# Side-chain swaps in an antibody Fv against a Sporolactobacillus lipoprotein

The target was a lipoprotein from Sporolactobacillus, possibly one domain of it. Its site lay mostly on strands and adjoining loops, mixing aromatic and charged side chains. All structures and binding effects here were predicted by computation, and none was measured at the bench.

Target: MNKIGFLLLCLLLLTMTGCSSEQEPPDAMVKVNHSQVETGKGTYEWRYGFFYHNAVVADASSPSKIAKRMETQPVTTGDKAIISFSDQSHPKLTAHIWRNEKEGTELPIRQNQLALPRKAGSYVILLHAKWVRGNSYYAFSVKVSN

Starting Fv: VH: QVQLQQSGAELVKPGASVKLSCKASGYASNSLYVYWVKQRPGQGLEWIGEINTYLGITNFNEKFKSKATLTVDKSSSTAYMQLSSLTSEDSAVYYCTRGLSFKYWGQGTLVTVSA VL: DIQMTQSPASLSVSVGETVTITCRASENIDDFLAWYQQKQGKSPQLLVYAADELADGVPSRFSGSGSGTQYSLKINSLQSEDFGSYYCQHDFSTPYTFGGGTKLEIK

Computed backbone of the complex, before any changes:
């Protein structure tokens, strides 16, 4: 197989599996009041590759360390976050406050709208997204004011 | 090649506790969760619960929440399930599984609870 | 909790026949469904994931189908090594419940 034929075959294989050549789940995009919230990808397990049924787990910092590297988003009591993904997919979502290096209170999500903590304070939010193809954690930080 | 190696059979008395182990090697060690499954003799499969090997987050079937405790030792790639207050209803084979869609299964550990 | 109703509970068939096993979820599971084969005295082995994706090394005579709440496993041209028990399982939301199983006996 010549170089051109091999290259075309590789490109075809990538498109046939959609984004399955990607070794990572999509990025999470979080907005509050039309402002982008800095969000970091944490640990994940992801199936990728042409005809491969592989899983990849990335070694990632704890949710607290991820959030520490990001700007804390100021928000108001009652605000909601809108969650979307870079591949425009619609995974199952759950969210928790991350506190004391443990999973804390679960935060309600309806479709892609996350109810942020209502009590004033600073919070690290741990988001979990689940697809048939795999799952991933994401972290971001908010400061809730009255 | 064995990717999940479980601890050996246990014969225990009612009211005791037992701690089962599941050691991952090869590709199986590159998974996010460890799952545990119960199978009583001649019966079907029951999902017990899971533990995230990186964050320590657990989820349980409510039926087993007070029965089972899940832990991991990441340095040895070994997951543990402790079963407490054993009764005859706990006599079963217990499997650990890992990987998306429960791709990897251990060989199972037989627990027999007998007076 | 999502209940998985699997049928039939048992089947006795000849080599070369085609078999269909069904699994119904009590609510939509969005293709978060797997099928496992368990031979006597052995651990379960993954056959199908994501409703219709064949696991590595599984013969092409096996196929999965369905969507929503209704799913099926089909075995074409049954072979003698296919006897054993078959289970469906969802992994849509915890707890990840299994179907009751289908015992496949070869005449």
């Amino acid at each position: 197989m010549n170089k051109i034929g091999f290259l075309l075959l590789c490109l075809l294989l990538l498109t046939m599996t959609g984004c399955s050549s990607e070794q990572e789940p999509p990025d999470a995009m979080v907005k509050v009041n039309h402002s982008q919230v800095e969000t970091g990808k944490g640990t994940y397990e992801w199936r990728y590759g042409f005809f491969y049924h592989n899983a990849v787990v990335a070694d990632a910092s704890s949710p607290s360390k991820i959030a520490k590297r990001m700007e804390t988003q100021p928000v108001t009591t009652g605000d909601k976050a809108i969650i979307s993904f870079s591949d425009q997919s619609h995974p199952k979502l759950t969210a928790h406050i991350w506190r004391n290096e443990k999973e804390g209170t679960e935060l309600p999500i309806r479709q892609n709208q996350l109810a942020l903590p209502r009590k004033a304070g600073s919070y690290v939010i741990l988001l979990h997204a689940k697809w048939v193809r795999g799952n991933s954690y994401y972290a971001f930080s908010v400061k809730v004011s009255n | 090649q064995v990717q999940l190696q479980q601890s050996g059979a246990e014969l225990v008395k009612p009211g005791a506790s037992v701690k089962l182990s599941c050691k991952a090697s090869g590709y199986a060690s590159n998974s996010l969760y460890v799952y545990w499954v119960k199978q009583r003799p001649g019966q079907g499969l029951e999902w017990i619960g899971e533990i995230n090997t990186y964050l320590g987050i657990t989820n349980f079937n409510e039926k087993f929440k007070s029965k089972a405790t899940l832990t991991v030792d990441k340095s040895s790639s070994t997951a543990y399930m402790q079963l407490s207050s054993l009764t005859s209803e706990d006599s079963a084979v217990y499997y650990c599984t890992r990987g998306l869609s429960f791709k990897y299964w251990g060989q199972g550990t037989l627990v027999t609870v007998s007076a | 909790d999502i209940q998985m109703t699997q049928s039939p509970a048992s089947l006795s068939v000849s080599v070369g026949e085609t078999v269909t096993i069904t699994c119904r979820a009590s609510e939509n599971i969005d293709d978060f469904l797997a099928w496992y084969q368990q031979k006597q005295g052995k651990s379960p082995q993954l056959l199908v994931y994501a409703a219709d994706e064949l696991a590595d090394g599984v013969p092409s005579r096996f196929s999965g189908s369905g969507s929503g709440t209704q799913y099926s496993l089909k075995i074409n041209s049954l072979q003698s090594e296919d006897f054993g028990s078959y289970y469906c399982q969802h992994d849509f939301s915890t707890p990840y419940t299994f179907g009751g199983g289908t015992k496949l006996e070869i005449k």

Numbering runs sequentially along each chain. Antibody residues are marked heavy or light, and unmarked residues belong to the target.

At the start, heavy L32 and heavy L100 lay against E45, the heavy CDR-H2 loop covered the patch around Y137, and light F32 rested on K130, W131 and V132. This design was the first running best.

## 1. Heavy 52, light 32

The mutant with N to L at heavy position 52 and F to L at light position 32 was predicted to bind far less tightly than the running best. Heavy L52 settled against Y137, which the asparagine had only grazed, but heavy L55 lost that ring. Light L32 kept V132 while giving up K130 and W131, perhaps because leucine lacks an aromatic ring's breadth.

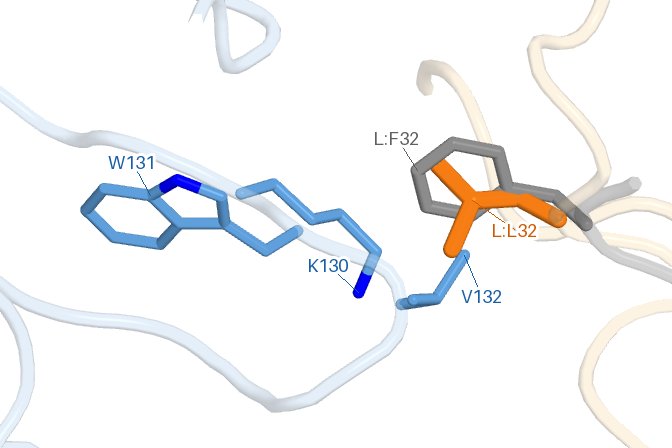
F to L at light position 32 beside K130, W131 and V132, with the old side chain gray, the new one orange and target residues blue. These views use one predicted model apiece and draw its polar contacts as dashes; some don't hold up in repeat predictions, and the text doesn't count them.

## 2. Light 32 and 49

F to W at light position 32 and Y to H at light position 49 seemed, in the prediction, to diminish affinity sharply. Light F32 had covered K130 through V132, and light Y49 had leaned on R47. The mutant could not be placed reliably, so crowding by tryptophan or poorer cover from histidine remained guesses.

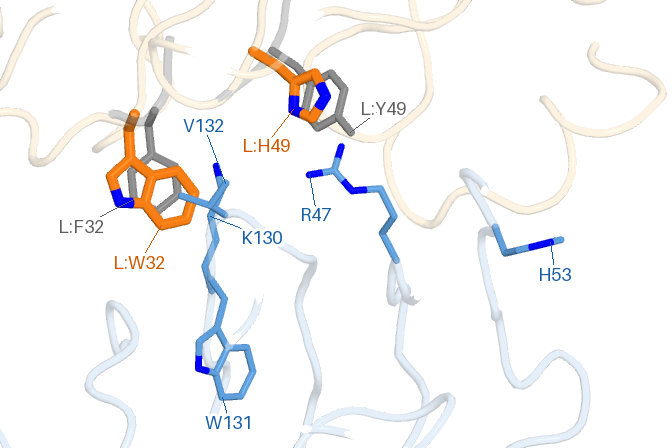
F to W at light position 32 and Y to H at light position 49, with R47, H53, K130, W131 and V132.

## 3. Heavy 30 and 57

If tested, N to M at heavy position 30 with I to Y at heavy position 57 was expected to come out behind the running best. Heavy position 30 stayed peripheral. Heavy I57 had touched W98, E103 and Y137, whereas tyrosine kept only E103, suggesting that a compact hydrocarbon fitted better. A new hydrogen bond from heavy N52 to Y137 apparently did not compensate.

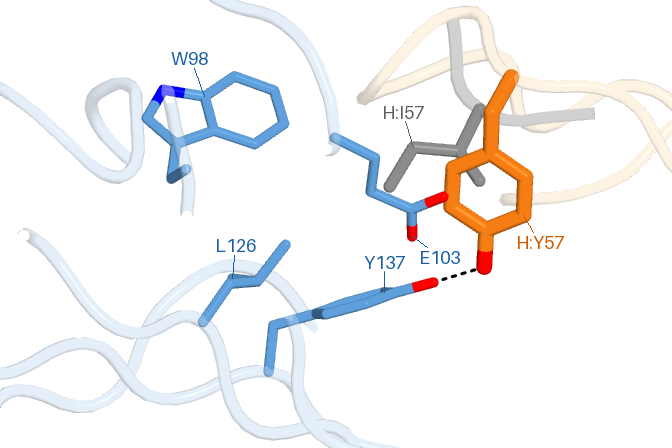
I to Y at heavy position 57, with W98, E103, L126 and Y137.

## 4. Heavy 31 and 99, light 49

What S to W at heavy position 31, G to F at heavy position 99 and Y to R at light position 49 did to predicted binding was reduce it greatly. No trustworthy pose emerged. Large rings replaced two small residues bordering E45, and a positive charge replaced the ring beside R47, so crowding and repulsion were both plausible.

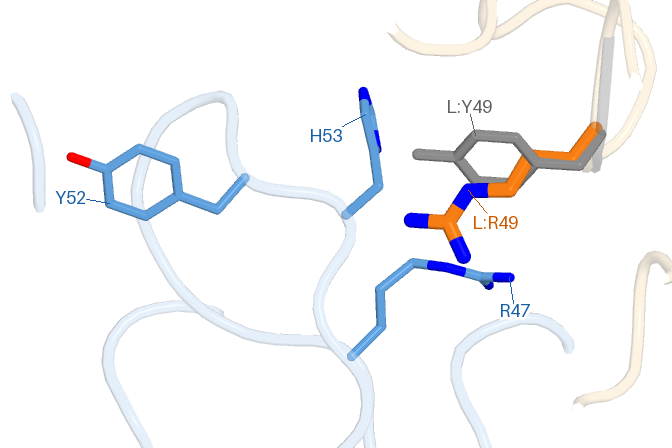
Y to R at light position 49, laid onto the earlier design's pose, with R47, Y52 and H53.

## 5. Heavy 31, light 93

With S to T at heavy position 31 and S to D at light position 93, the computed verdict for binding was improvement. Heavy T31 only brushed E45, as serine had. Light D93 turned a marginal contact with K92 into a salt bridge, and light Y96 gained a hydrogen bond to K130. Charge pairing was the likelier cause, though neither swap was tried alone. This mutant became the running best.

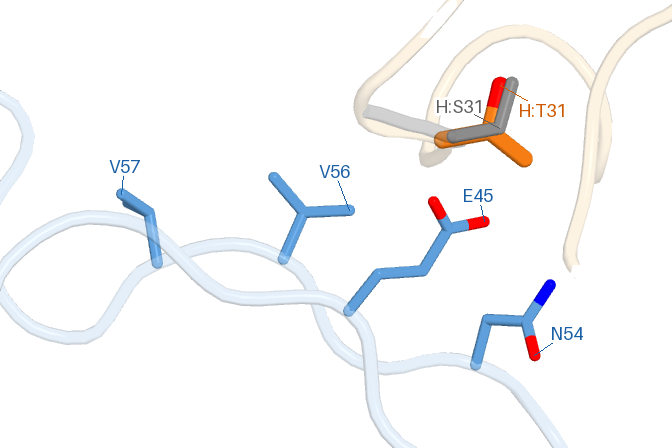
S to T at heavy position 31, with E45, N54, V56 and V57.

## 6. Heavy 32, 100 and 101

The mutant carrying three heavy swaps, L to V at position 32, L to F at position 100 and S to A at position 101, was predicted to bind far more weakly. Both leucines had lain against E45, and heavy S101 had hydrogen-bonded to R47, which an alanine side chain cannot do. The pose was too uncertain to show which change mattered.

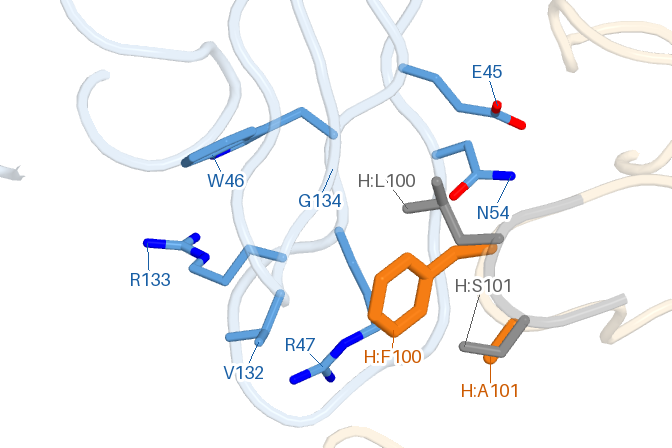
L to F at heavy position 100 and S to A at heavy position 101, with E45, W46, R47, V132 and G134.

## 7. Heavy 30, light 31 and 96

N to Y at heavy position 30, D to L at light position 31 and Y to N at light position 96 appeared to lower modelled affinity. Heavy Y30 merely skimmed V56, and light L31 stayed at the fringe of V132. The clearest loss was the hydrogen bond from light Y96 to K130, for which asparagine was probably too short.

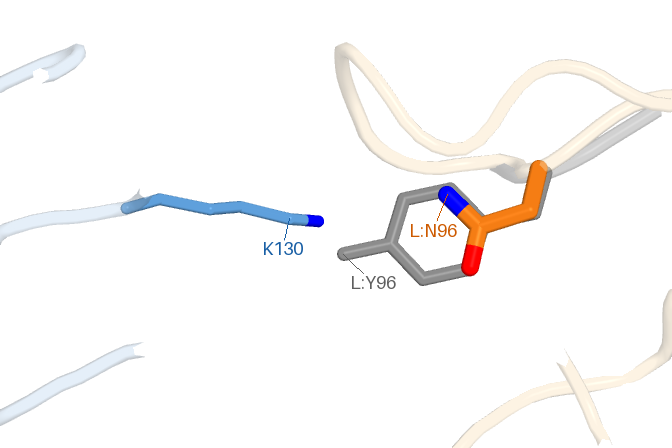
Y to N at light position 96, with K130.

## 8. Heavy 30, light 30 and 53

N to R at heavy position 30, D to R at light position 30 and E to R at light position 53 were together expected to finish ahead of the running best. None of the old residues had gripped the target. Light R30 now hydrogen-bonded to the H90 backbone and light R53 lay against Y52, while heavy R30 only grazed E45 and V57. Heavy K103 also gained a hydrogen bond to the H53 backbone. Arginine's reach may have helped at the rim, and all three swaps joined the running best.

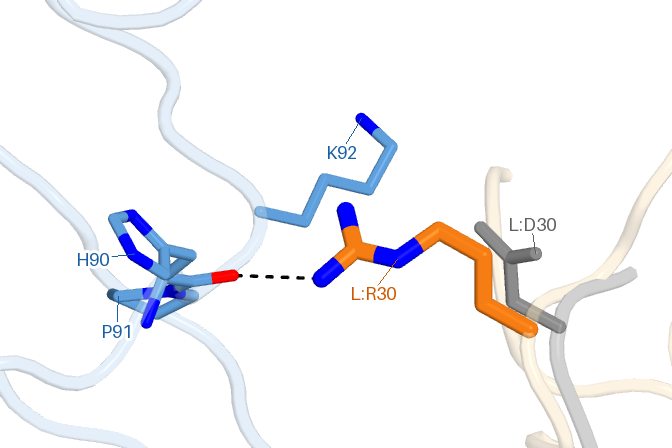
D to R at light position 30, with H90, P91 and K92.

## 9. Heavy 54 and 102

What Y to F at heavy position 54 and F to M at heavy position 102 did to computed binding was essentially nothing. Heavy F54 kept the tyrosine's contacts with T43, V57 and D59, suggesting that the hydroxyl was dispensable. Heavy position 102 stayed off the target with either residue. The swaps were not carried forward.

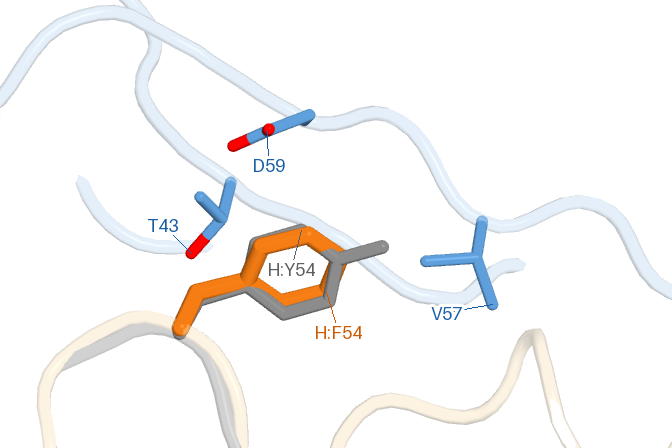
Y to F at heavy position 54, with T43, V57 and D59.

## 10. Heavy 32, light 49 and 53

For L to K at heavy position 32, Y to W at light position 49 and R to S at light position 53, the predicted verdict was impairment. Heavy K32 exchanged contacts with Y44, E45 and V57 for hydrogen bonds to N135 and the T43 backbone, plus contact with Y137. Light W49 lay against R47 and Y52 but, lacking a hydroxyl, lost the hydrogen bonds to the F51 and Y52 backbone. Light S53 let go of Y52. The new contacts apparently repaid less than was lost.

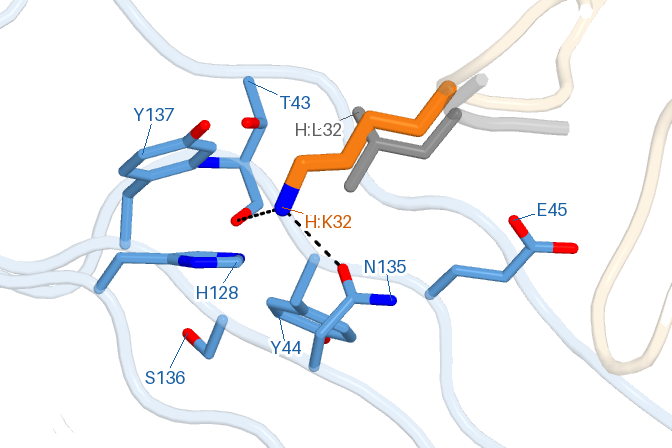
L to K at heavy position 32, with T43, Y44, E45, N135 and Y137.

## 11. Heavy 52 and 54

The mutant with N to P at heavy position 52 and Y to T at heavy position 54 was modelled as binding much less tightly. Proline gave up the hydrogen bond to Y137, and threonine hardly reached T43 and D59, where the ring had rested. Heavy I57 also lost W98 and Y137, hinting that the whole loop had shifted.

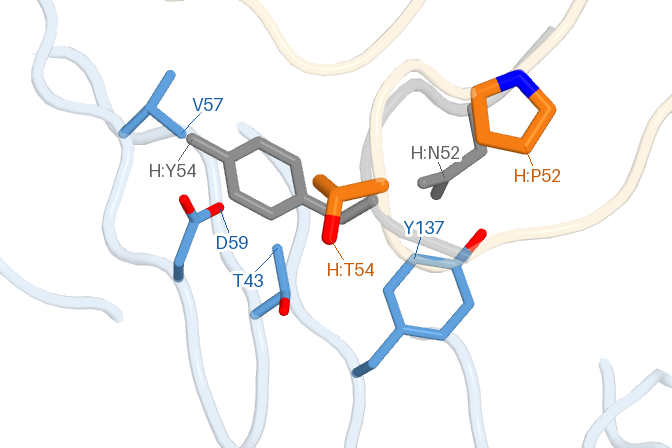
N to P at heavy position 52 and Y to T at heavy position 54, with T43, V57, D59 and Y137.

## 12. Heavy 100 and 101, light 96

L to F at heavy position 100, S to V at heavy position 101 and Y to T at light position 96 seemed to cut predicted affinity severely. Heavy F100 made backbone hydrogen bonds to E45 and R47, but its packing moved from W46 and R47 toward K130, V132 and R133. Heavy V101 lost the hydrogen bond to R47, and light T96 the one to K130. Broader packing apparently could not replace those polar anchors.

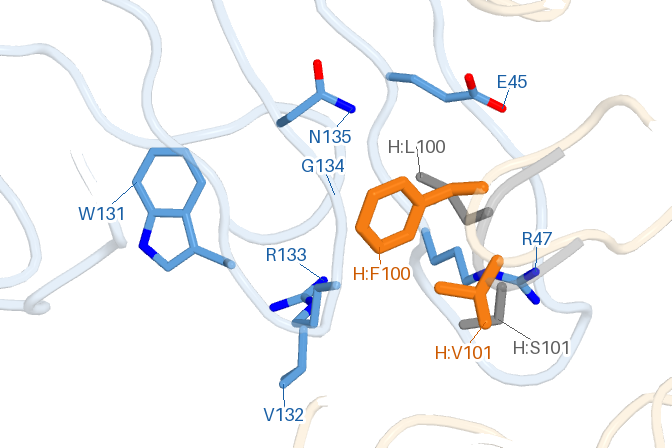
L to F at heavy position 100 and S to V at heavy position 101, with E45, R47, V132, R133 and G134.

## 13. Heavy 55, light 50 and 91

If tested, L to I at heavy position 55, A to K at light position 50 and D to P at light position 91 were expected to fall far behind the running best. Heavy L55 had contacted P63 and Y137, light A50 had sat against V132, and the light D91 backbone had hydrogen-bonded to K130. Lysine's bulk or proline's rigidity could have disturbed this fit, but no dependable pose was available to check.

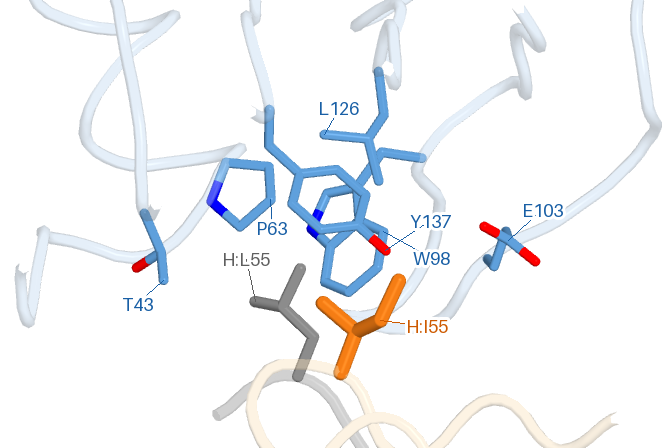
L to I at heavy position 55, with T43, P63, W98 and Y137.

## 14. Heavy 54 and 55, light 96

The predicted effect of Y to F at heavy position 54, L to G at heavy position 55 and Y to P at light position 96 was a large reduction in binding. Heavy G55 left P63 and Y137, light P96 lost the hydrogen bond to K130, and heavy F54 retained only T43. Because that phenylalanine had been tolerated in mutant 9, the other swaps were the likelier causes.

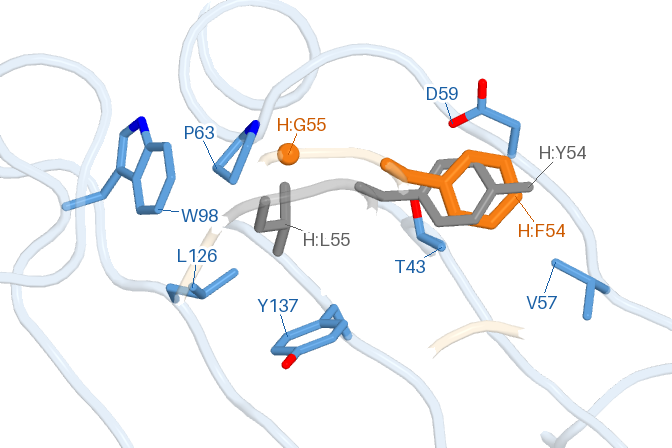
Y to F at heavy position 54 and L to G at heavy position 55, with T43, V57, D59, P63 and Y137.

## 15. Heavy 31 and 101

With T to S at heavy position 31 and S to D at heavy position 101, the computed verdict was weaker binding. Heavy position 31 remained marginal. Heavy D101 replaced the hydrogen bond to R47 with a salt bridge, yet heavy L100 lost W46 and heavy K103 lost H53. The charge pair may have formed at the expense of the loop's fit.

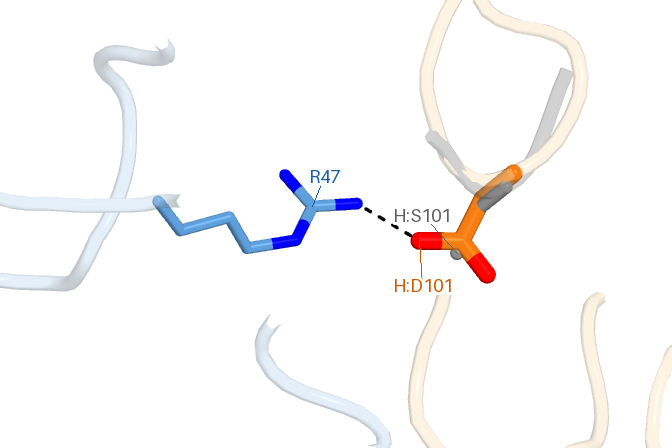
S to D at heavy position 101, with R47.

## 16. Heavy 100 and 101, light 91

The mutant with L to M at heavy position 100, S to R at heavy position 101 and D to N at light position 91 was predicted to bind far less tightly. Heavy M100 left E45, W46 and R47, touching only R133 and G134. Heavy R101 reached the V132 backbone but put its positive charge near R47, a probable repulsion. Light N91 preserved the backbone hydrogen bond to K130.

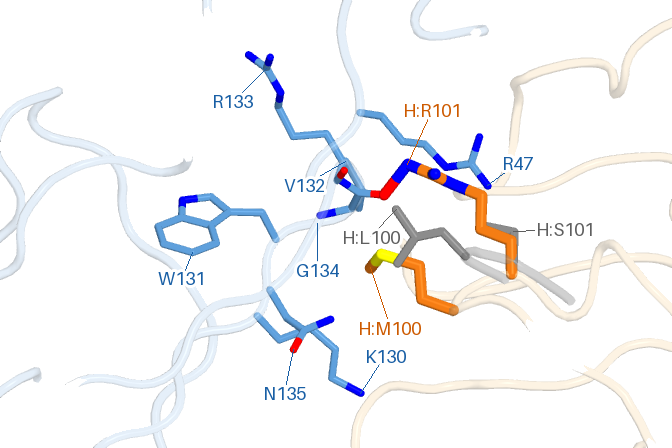
L to M at heavy position 100 and S to R at heavy position 101, with R47, V132, R133 and G134.

## 17. Heavy 31 and 57, light 96

T to Y at heavy position 31, I to Q at heavy position 57 and Y to W at light position 96 appeared to diminish modelled affinity greatly. Heavy Y31 pressed more closely on E45 and V57. However, polar heavy Q57 abandoned W98 and Y137, lying against K102 and E103, and light W96 lost the hydrogen bond to K130. Those losses probably outweighed the added packing.

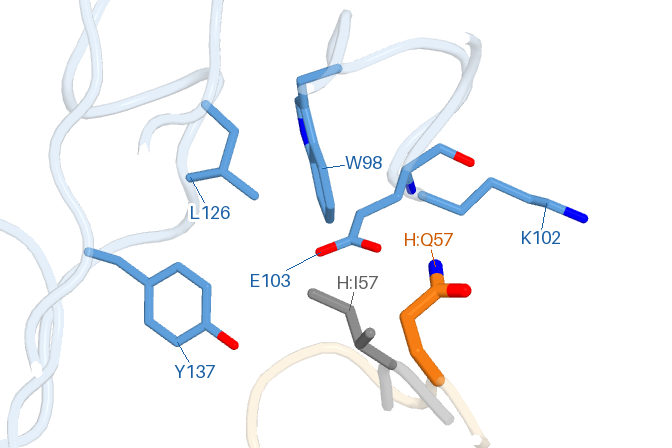
I to Q at heavy position 57, with W98, K102, E103 and Y137.

## The overall best and what the target wanted

The overall best was mutant 8, carrying heavy R30 and T31 with light R30, R53 and D93. It was predicted to bind far better than the starting Fv, with a confidently modelled interface.

Final Fv: VH: QVQLQQSGAELVKPGASVKLSCKASGYASRTLYVYWVKQRPGQGLEWIGEINTYLGITNFNEKFKSKATLTVDKSSSTAYMQLSSLTSEDSAVYYCTRGLSFKYWGQGTLVTVSA VL: DIQMTQSPASLSVSVGETVTITCRASENIRDFLAWYQQKQGKSPQLLVYAADRLADGVPSRFSGSGSGTQYSLKINSLQSEDFGSYYCQHDFDTPYTFGGGTKLEIK

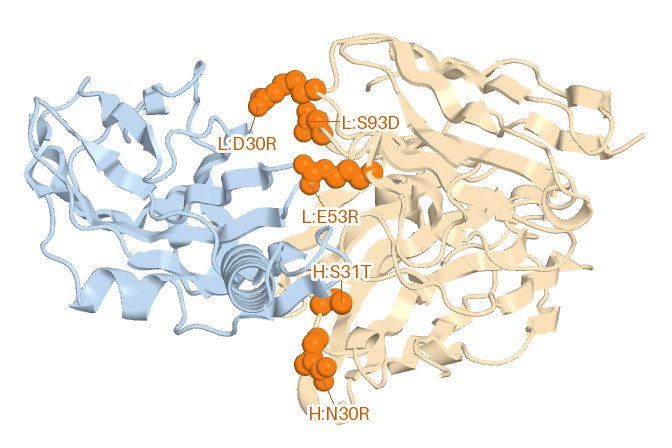
The whole final complex, with the target pale blue, the Fv pale orange and side chains that differ from the start as orange spheres.

Swaps always came in groups, so preferences at single positions were inferences. The predictions favored keeping the core: leucines at heavy positions 32 and 100 against the E45 strand, small polar heavy S101 at R47, and aliphatic heavy L55 and I57 around Y137, with heavy Y33 and N52 hydrogen-bonding to it. Heavy position 54 suited an aromatic ring, either Y or F. They also favored light F32 and small light A50 by V132, and tyrosines at light positions 49 and 96 for hydrogen bonds to the F51–Y52 backbone and to K130.

Predicted gains came at the rim, with an acid at light position 93 facing K92 and arginines at light positions 30 and 53 reaching H90 and Y52. The predictions argued against positive charge beside R47, prolines in the contact loops, and trading a fitted core side chain for extra bulk or a new salt bridge.